Designing a minibinder for a gammaproteobacterial acyltransferase

The target is an acyltransferase from Gammaproteobacteria, or possibly one domain of it. The site of interest lies near its N-terminus, where short strands and loops present a mix of hydrophobic and polar side chains.

Target sequence: MSIFNRAKLNICNLVARNNLSLFVSQGQLTFKKGCFVNNNCSFNCLDSIQIGENTIFGEGVKVYDHDHIIDNEYYVSKNEFITSPVKIGSNCWIGTNTIILKGVSITDNVIIGANSLVNKSISEAGVYVSKNGVLTKIK

The starting binder, 76 residues long: MKKRFDFKMIDANGKKAFGIAIYDDDKEILFEKIYTLDNNGEPTQPMTIFIQSKMTSEEIKEIIRQQGEDVEITEN

The predicted pose of the binder on its target:
């Protein structure tokens, strides 16, 4: 028997609305205390996803710490993944329909506007909105 | 083989909640649905948790206990 690849979920009495999906296969998904998740969000963890205290998610937010491996002929592997941890800080507000991709680190006190693609880390507190597919700090 | 857990609790907002967890031992998948009662006493649309991992019954109960206060679990 092998238990070395156990998934872990730490949700600290998470408050969520409808249809939250938490998928954890080989990694650790952690919500620190005080988080709120609105309708239809999913957190898809194969390595590490950590969310800091009091962070709020709008509807339809999707978080992934992985991608399928793509070979030199552009075939997508069904069972092989490249992973990179995701960390979302404390006191953040992640706007509706935002997608957060592997390897992203978001510092504390960040607001991300609706319909954003977050594919790069955010190291300064502030308000970010998507302009032409690029997150732009506006405050 | 599937294991079923029925549970009730007090959620993080102090509201009554109840749920069901099904663990499929062959697929090593835990599936949960958790309903909070609204201000009219009606069940909400559920929160769904999906975990792919090998687990014992005690590990499953511990995950359920993290979800609320005054947790009462029946394994069937």
């Amino acid at each position: 028997m092998s238990i070395f690849n156990r998934a872990k979920l730490n949700i600290c009495n998470l408050v969520a609305r409808n249809n939250l999906s938490l998928f954890v296969s080989q990694g650790q998904l952690t919500f620190k205390k005080g988080c709120f998740v609105n309708n239809n969000c999913s957190f898809n963890c194969l390595d590490s996803i950590q969310i800091g205290e009091n962070t709020i998610f709008g509807e339809g937010v999707k978080v992934y710490d992985h991608d399928h491996i793509i070979d030199n002929e552009y075939y997508v592997s069904k069972n092989e993944f490249i992973t990179s941890p995701v960390k979302i800080g404390s006191n953040c507000w992640i706007g509706t329909n935002t997608i957060i991709l592997k390897g992203v680190s978001i510092t504390d006190n960040v607001i991300i506007g609706a319909n954003s693609l977050v594919n790069k880390s955010i190291s300064e507190a502030g308000v970010y909105v998507s302009k032409n597919g690029v997150l732009t700090k506006i405050k | 083989m599937k294991k079923r857990f029925d549970f009730k609790m007090i959620d993080a907002n102090g509201k009554k909640a109840f749920g069901i967890a099904i663990y499929d031992d062959d697929k090593e998948i835990l599936f949960e649905k958790i309903y909070t009662l609204d201000n009219n006493g009606e069940p909400t649309q559920p929160m769904t948790i999906f975990i792919q991992s090998k687990m014992t019954s005690e590990e499953i109960k511990e995950i359920i206990r993290q979800q609320g206060e005054d947790v009462e679990i029946t394994e069937n």

All structures here are computed, and each effect on binding is a judgment drawn from the predicted interface, not a measurement. Every trial makes swaps in the parent, meaning the best binder so far.

1. The starting binder has no reliable placement on the target, so its residues have no known partners. How does A12V+T48L+F50Y, in a loop and the fourth strand, affect the favourability of binding? It is predicted to go down. The variant also fails to settle, leaving no contacts to explain the drop.

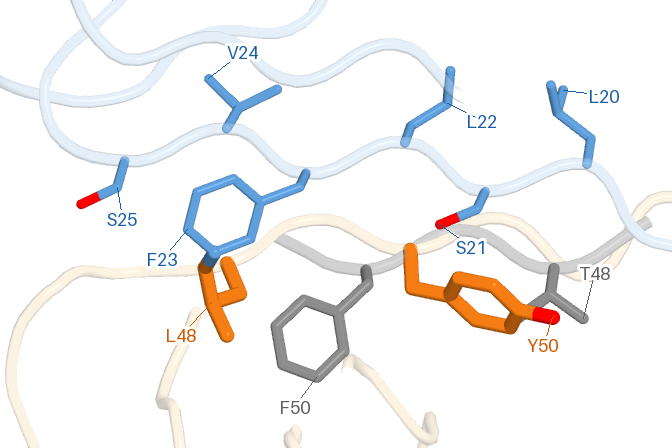
F50Y and T48L are shown beside target residues Leu20 to Ser25, with old side chains gray, new ones orange and the target blue. In every panel, a dashed line is a polar contact in that particular model; the text follows the consensus of the predictions, so the two can differ.

2. Is M47Y+I49V+I51H, which replaces three hydrophobic residues of the still unplaced fourth strand, worse at binding than the parent? Yes, it is predicted to be worse. Its position remains uncertain, and no single swap can be blamed.

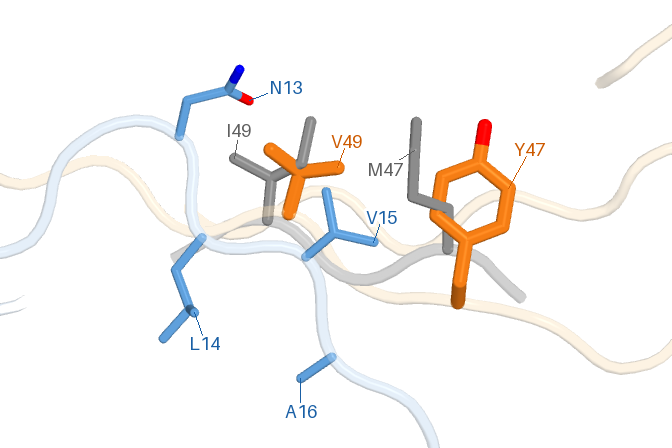
I49V and M47Y appear with target Asn13, Leu14, Val15 and Ala16, the parent overlaid on the variant's pose.

3. Binder Ile49 has no established partner either. Is I49D alone bad news for binding? Yes, the prediction is bad news. Aspartate puts a charge in a hydrophobic stretch and suits strands poorly, which may matter, but there is no dependable pose to check this against.

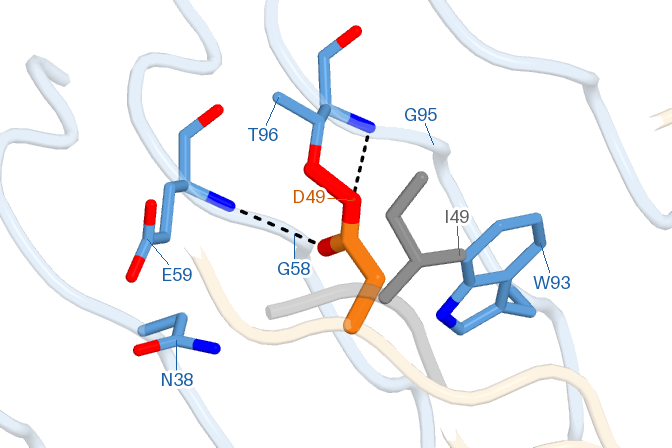
I49D appears with target Asn38, Glu59, Trp93 and Thr96, the parent overlaid on the variant's pose.

4. D11S+S53V+Q67T changes the first strand, a loop and the helix, all without known contacts. What happens to the favourability of binding? It falls in the prediction. This variant is also unplaced, so the cause is unclear and the starting design remains the parent.

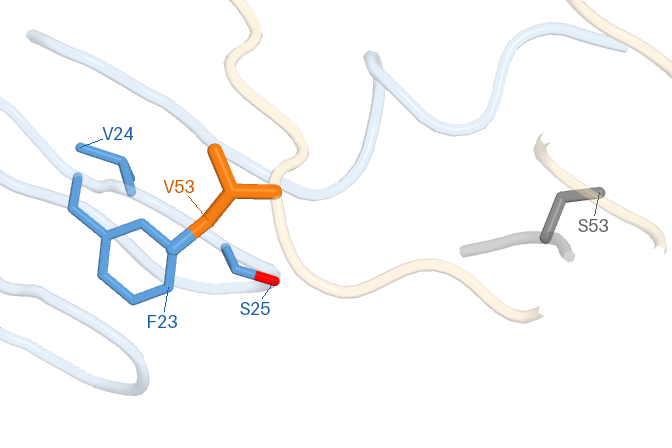
S53V appears with target Phe23, Val24 and Ser25, the parent overlaid on the variant's pose.

5. Binder Lys54, with no known partner, sits in the loop after the fourth strand. Does K54M bind worse than the parent? No, it is predicted to bind far better, and it becomes the parent. The binder now takes a definite pose, with Met54 just grazing target Arg6. So light a touch hardly explains the gain. More plausibly, removing a positive charge lets this loop approach the positive arginine.

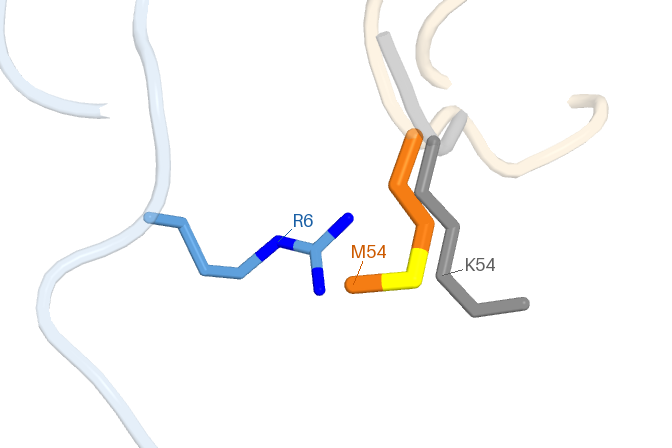
K54M appears with target Arg6, the parent overlaid on the variant's pose.

6. Binder Ala12 rests on target Asn13, while Glu59 in the helix has no lasting contact. Gln66, also in the helix, lies against target Asn10 and hydrogen-bonds to the backbone at Ile11 and Asn13. Is A12T+E59L+Q66N bad news for binding? Yes, very bad news by the prediction, and the definite pose disappears. Asparagine may be too short to replace glutamine, though the other swaps could also be responsible.

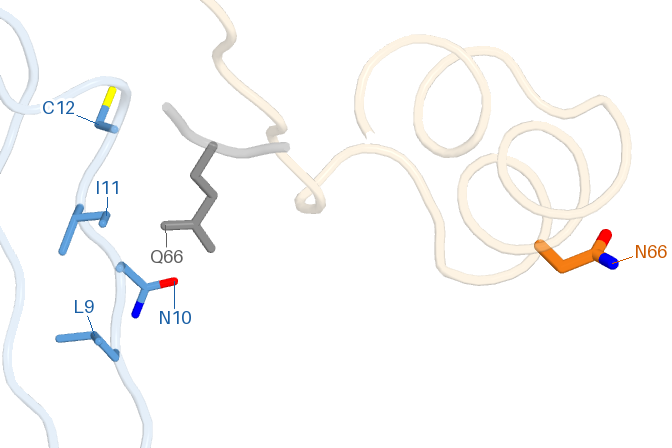
Q66N appears with target Leu9, Asn10, Ile11 and Cys12, the variant overlaid on the parent's pose.

7. Binder Ile51, in the fourth strand, nestles against target Leu9 and Leu22. How does I51L affect the favourability of binding? The computed favourability goes down. Leu51 keeps target Leu9 but trades Leu22 for Val24, and the pose shifts. Binder Met47 moves from target Val15 and Ala16 to Leu20, and Thr48 switches its backbone bond from target Arg17 to Leu22. Side-chain shape seems to matter here as well as hydrophobicity.

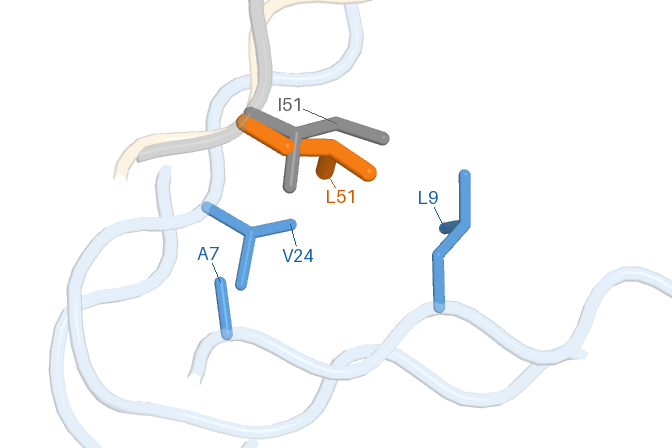
I51L appears with target Ala7, Leu9 and Val24, the parent overlaid on the variant's pose.

8. Binder Gln45 and Pro46, early in the fourth strand, only brush target Asn18, and Glu28 in the third strand has no regular partner. Is E28D+Q45L+P46Q a worse binder than the parent? No, it is modelled as far better, and all three swaps are carried forward. The pose shifts: Leu45 pairs its backbone with target Asn19, and Gln46 pairs with target Asn19 and Leu20 while hydrogen-bonding to the Ala16 backbone. Binder Met47 moves onto target Leu20, and Asp28 stays clear. Replacing proline frees a backbone NH, which probably extends the strand pairing, although this trial cannot apportion credit.

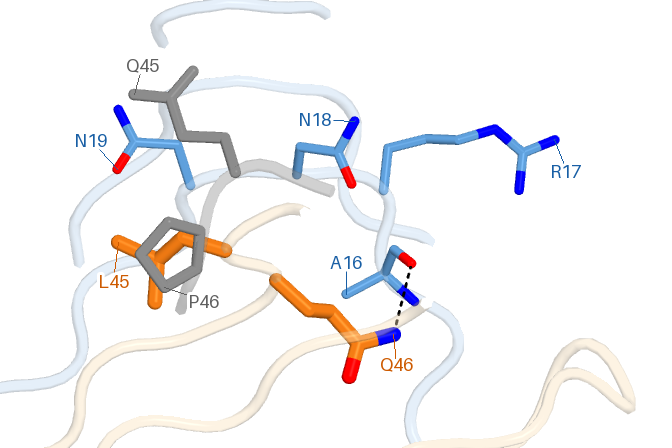
P46Q and Q45L appear with target Ala16, Arg17, Asn18 and Asn19, the parent overlaid on the variant's pose.

9. Binder Leu45 pairs with the backbone of target Asn19, Ile51 rests on target Leu9, and Met55 in the loop skims target Arg6. Does L45H+I51L+M55W spell trouble for binding? Yes, serious trouble is predicted. His45 adds a hydrogen bond to target Asn19, Leu51 reaches target Val24, and Trp55 covers target Arg6 and Ala7. However, binder Gln66 loses its bonds to the target backbone at Leu9 and Ile11. The new contacts may come at the price of unseating the helix.

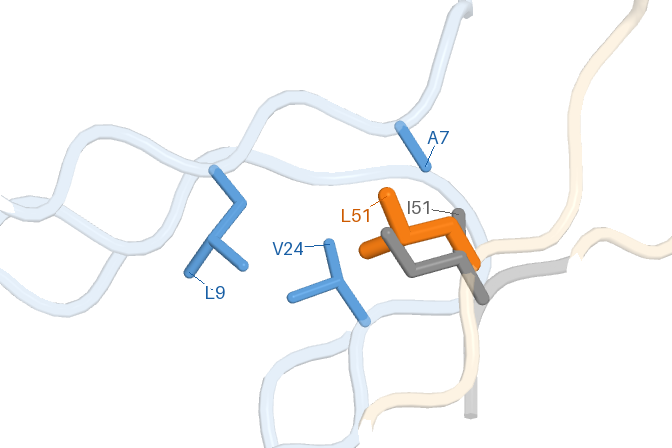
I51L is shown with target Ala7, Leu9 and Val24.

10. Binder Gln46 hydrogen-bonds to the target backbone at Ala16, Asn19 and Leu20. Which way does Q46P move the favourability of binding? Sharply down, according to the prediction. Pro46 merely grazes target Asn19 and Leu20, and neighbouring Leu45 loses its backbone bond too. Proline has no NH to donate and probably interrupts the pairing. This lone reversal suggests that P46Q supplies much of the gain in trial 8.

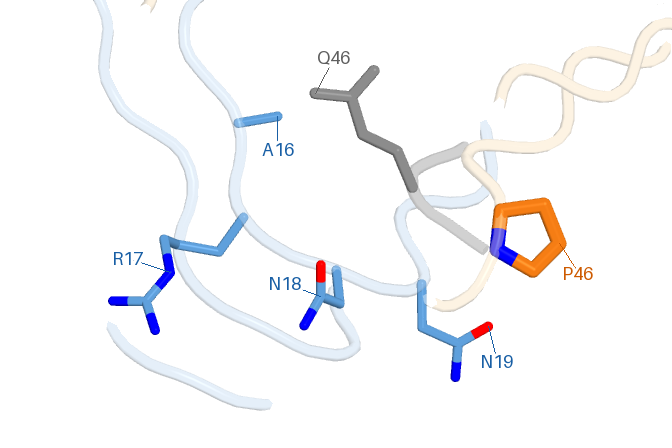
Q46P is shown with target Ala16, Arg17, Asn18 and Asn19.

11. Binder Asp28 is free of the target, Gln46 holds its backbone bonds, and Ile51 touches target Leu9. Is D28N+Q46N+I51V worse at binding than the parent? Yes, it is expected to be worse. Asn28 stays free, and Asn46 keeps the bonds and adds one to the backbone of target Arg17. The smaller Val51 leaves target Leu9 for Val24, while binder Met47 loses target Leu22. Thinner hydrophobic packing may outweigh the extra hydrogen bond.

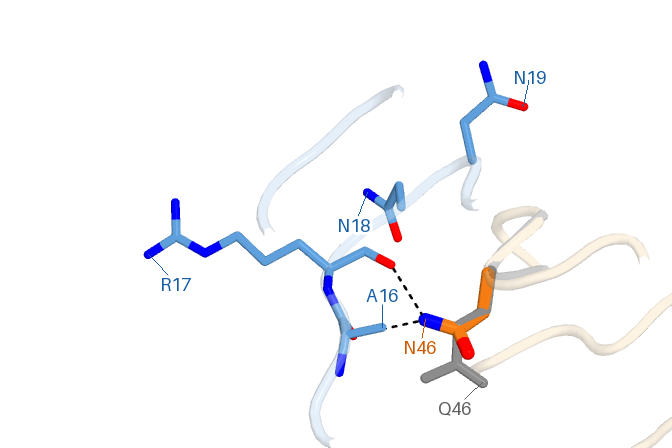
Q46N is shown with target Ala16, Arg17, Asn18 and Asn19.

12. Binder Met47 lies against target Leu20 and Leu22, Thr48 pairs with their backbones, and Gln66 bonds to the target backbone at Leu9 and Ile11. Is M47E+T48S+Q66E bad news for binding? Yes, the computed loss is large. Ser48 preserves the pairing, but Glu47 touches only target Leu20 and Glu66 bonds only to target Ile11. A charge beside leucines is probably costly, and glutamate's side chain cannot donate a hydrogen bond as glutamine's can.

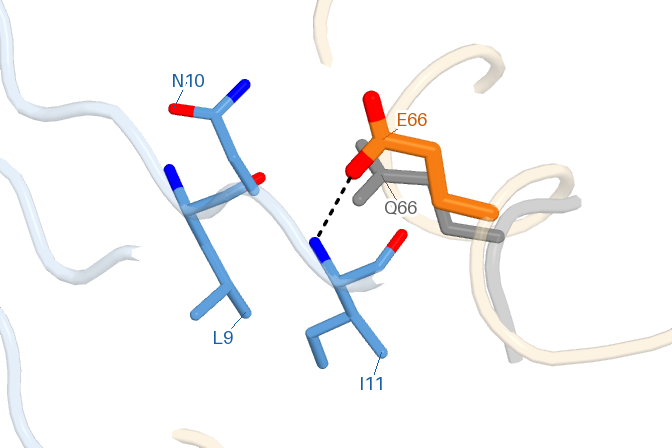
Q66E is shown with target Leu9, Asn10 and Ile11.

13. Binder Asp28 still has no partner, Thr48 pairs with target Leu20 and Leu22, and Gln66 grips target Leu9 and Ile11. How does D28E+T48V+Q66H affect the favourability of binding? It is predicted to fall steeply, and no reliable pose remains. Histidine may be unable to mimic glutamine's flexible amide, but the loss cannot be pinned on one swap.

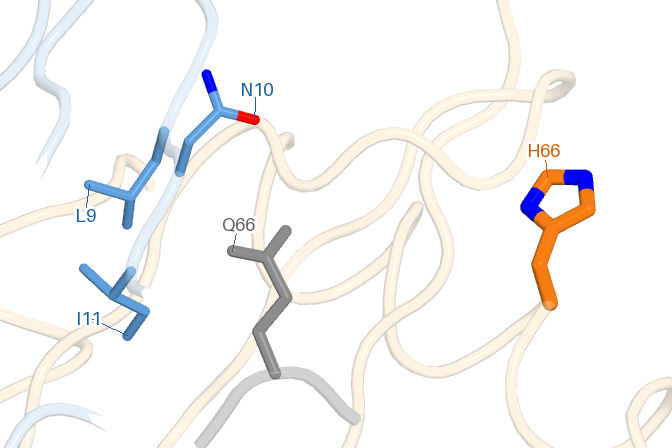
Q66H appears with target Leu9, Asn10 and Ile11, the variant overlaid on the parent's pose.

14. Binder Met47 contacts target Leu20 and Leu22. Phe50 rests on target Phe23 and pairs with Leu22 and Val24, while Met54 has a backbone hydrogen bond with target Arg6. Does M47F+F50N+M54Q bind worse than the parent? Yes, it is modelled as worse. All these contacts survive, and Phe47 even reaches target Ala16, so the contacts alone do not explain the result. Asparagine may simply be a poorer partner for target Phe23 than an aromatic ring.

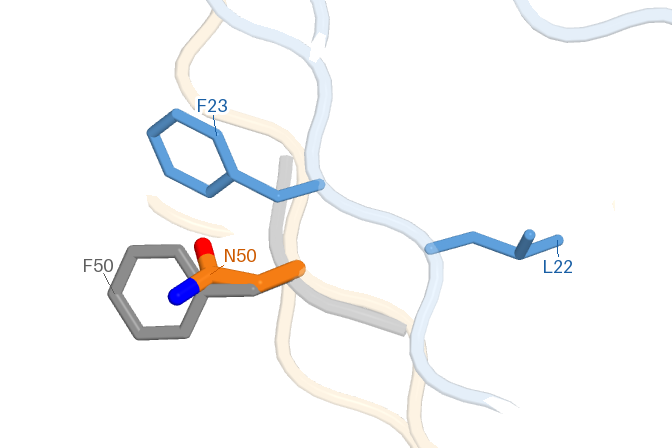
F50N is shown with target Leu22 and Phe23.

15. Binder Phe31, in the third strand, has no persistent contact. Thr44 leans on target Asn18, and Gln67 in the helix leans on target Ile11. Is F31N+T44I+Q67M bad news for binding? No, the prediction is good news, and this variant becomes the parent. Asn31 stays clear, while Ile44 and Met67 keep their predecessors' partners. Binder Ile63 gains target Leu9, and binder Asn13 gains target Val15. Methionine plausibly suits the nonpolar Ile11 better than glutamine does, though no swap is isolated.

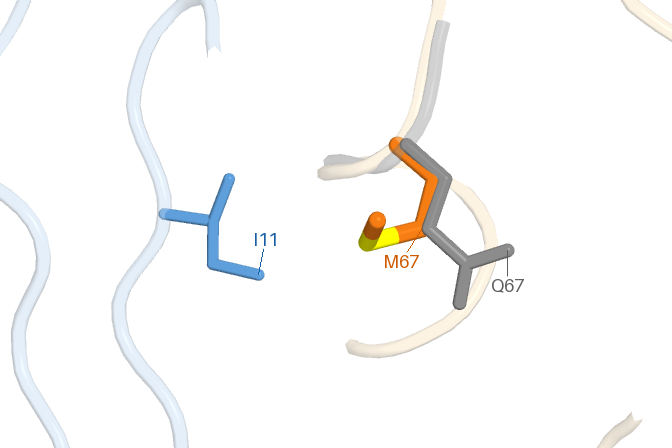
Q67M is shown with target Ile11.

16. Binder Leu45 pairs with target Asn19, Ile49 sits against target Leu9 and Leu22, and Met67 covers target Ile11. What does L45E+I49L+M67E do to the favourability of binding? It lowers it greatly in the prediction. Glu45 and Leu49 retain their partners, but Glu67 scarcely reaches target Ile11. Binder Ile63 also loses target Leu9, and Gln46 loses its bond to target Ala16. A charge facing this hydrophobic patch may loosen the helix.

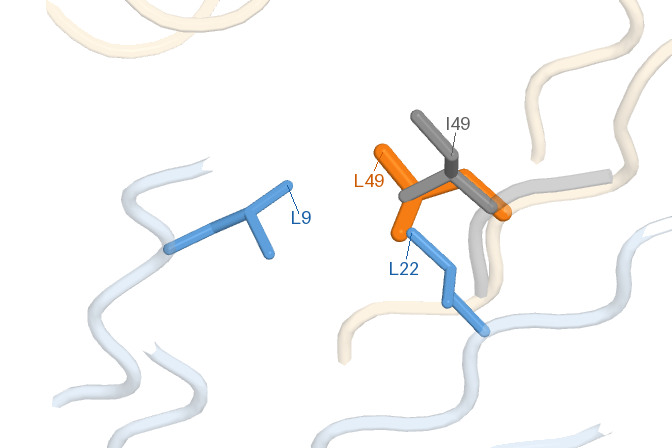
I49L is shown with target Leu9 and Leu22.

17. Binder Met47 touches target Leu20 and Leu22, Ser53 bonds to the backbone of target Ala7, and Ile63 in the helix rests on target Leu9. Is M47Q+S53T+I63K worse at binding than the parent? Yes, it is computed to be much worse. Gln47 loses target Leu22, Thr53 contacts target Arg6 and Ala7 without the hydrogen bond, and Lys63 hardly meets target Leu9. Binder Gln66 also loses its bonds to the target backbone. Polar side chains probably serve these leucines poorly.

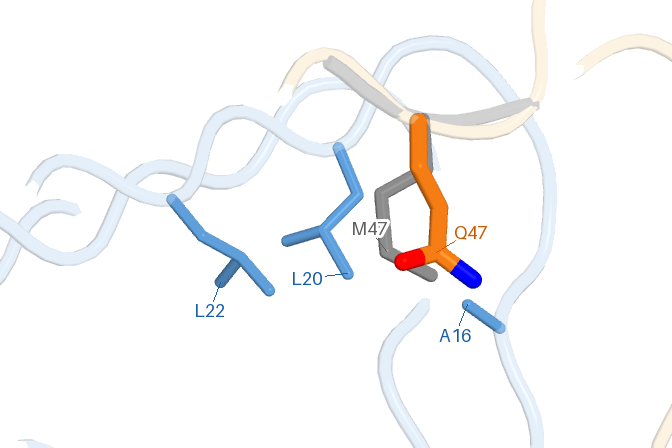
M47Q is shown with target Ala16, Leu20 and Leu22.

18. Binder Ile44 touches target Asn18, and Thr48 pairs with target Leu20 and Leu22. Gln52 pairs with target Val24 and both hydrogen-bonds to and leans on target Ser25. Is I44L+T48I+Q52M bad news for binding? Yes, a large loss is predicted, and the binder no longer settles into a pose. Methionine is a poor substitute for glutamine's hydrogen-bonding amide, but the other swaps may contribute.

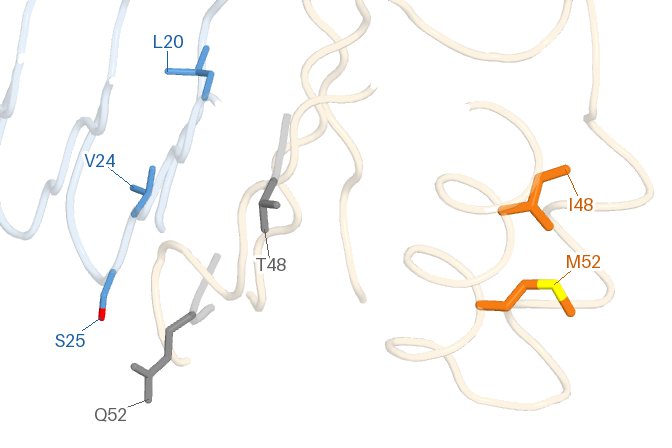
Q52M and T48I appear with target Leu20, Val24 and Ser25, the variant overlaid on the parent's pose.

The best design overall comes from trial 15 and carries E28D+F31N+T44I+Q45L+P46Q+K54M+Q67M. It has a confidently modelled interface and is predicted to bind far better than the start.

Final sequence: MKKRFDFKMIDANGKKAFGIAIYDDDKDILNEKIYTLDNNGEPILQMTIFIQSMMTSEEIKEIIRQMGEDVEITEN

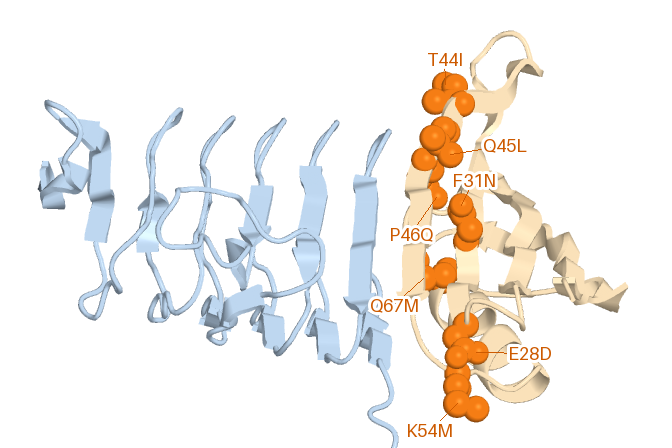
The whole final complex shows the target in pale blue, the binder in pale orange and the side chains that differ from the start as orange spheres.

The predictions favor a binder strand that pairs with the target backbone from Asn19 to Val24, through binder positions 45, 46, 48, 50 and 52. Position 46 needs a backbone NH, which glutamine supplies along with a bond to target Ala16. Hydrophobic side chains line this strand: Met47 on target Leu20 and Leu22, Ile49 on target Leu9 and Leu22, Phe50 on target Phe23, and Ile51 on target Leu9. Polar Gln52 meets target Ser25, and every variant that replaces Thr48 fares worse, though always alongside other swaps.

In the following loop, the predictions favor small Ser53 against target Ala7 and uncharged Met54, which ends up on target Phe4. On the helix, they favor nonpolar Ile63 and Met67 against target Leu9 and Ile11, with Gln66 bonding to the backbone of both. Binder Glu59 forms a salt bridge with target Arg6.

They argue most directly against proline at binder position 46, lysine at 54 and leucine at 51. Combined swaps also caution against replacing Gln66, putting polar or charged groups at 47, or placing charges at 63 and 67. Extra contacts do not seem to pay when the strand pairing, hydrophobic packing or helix anchor is lost.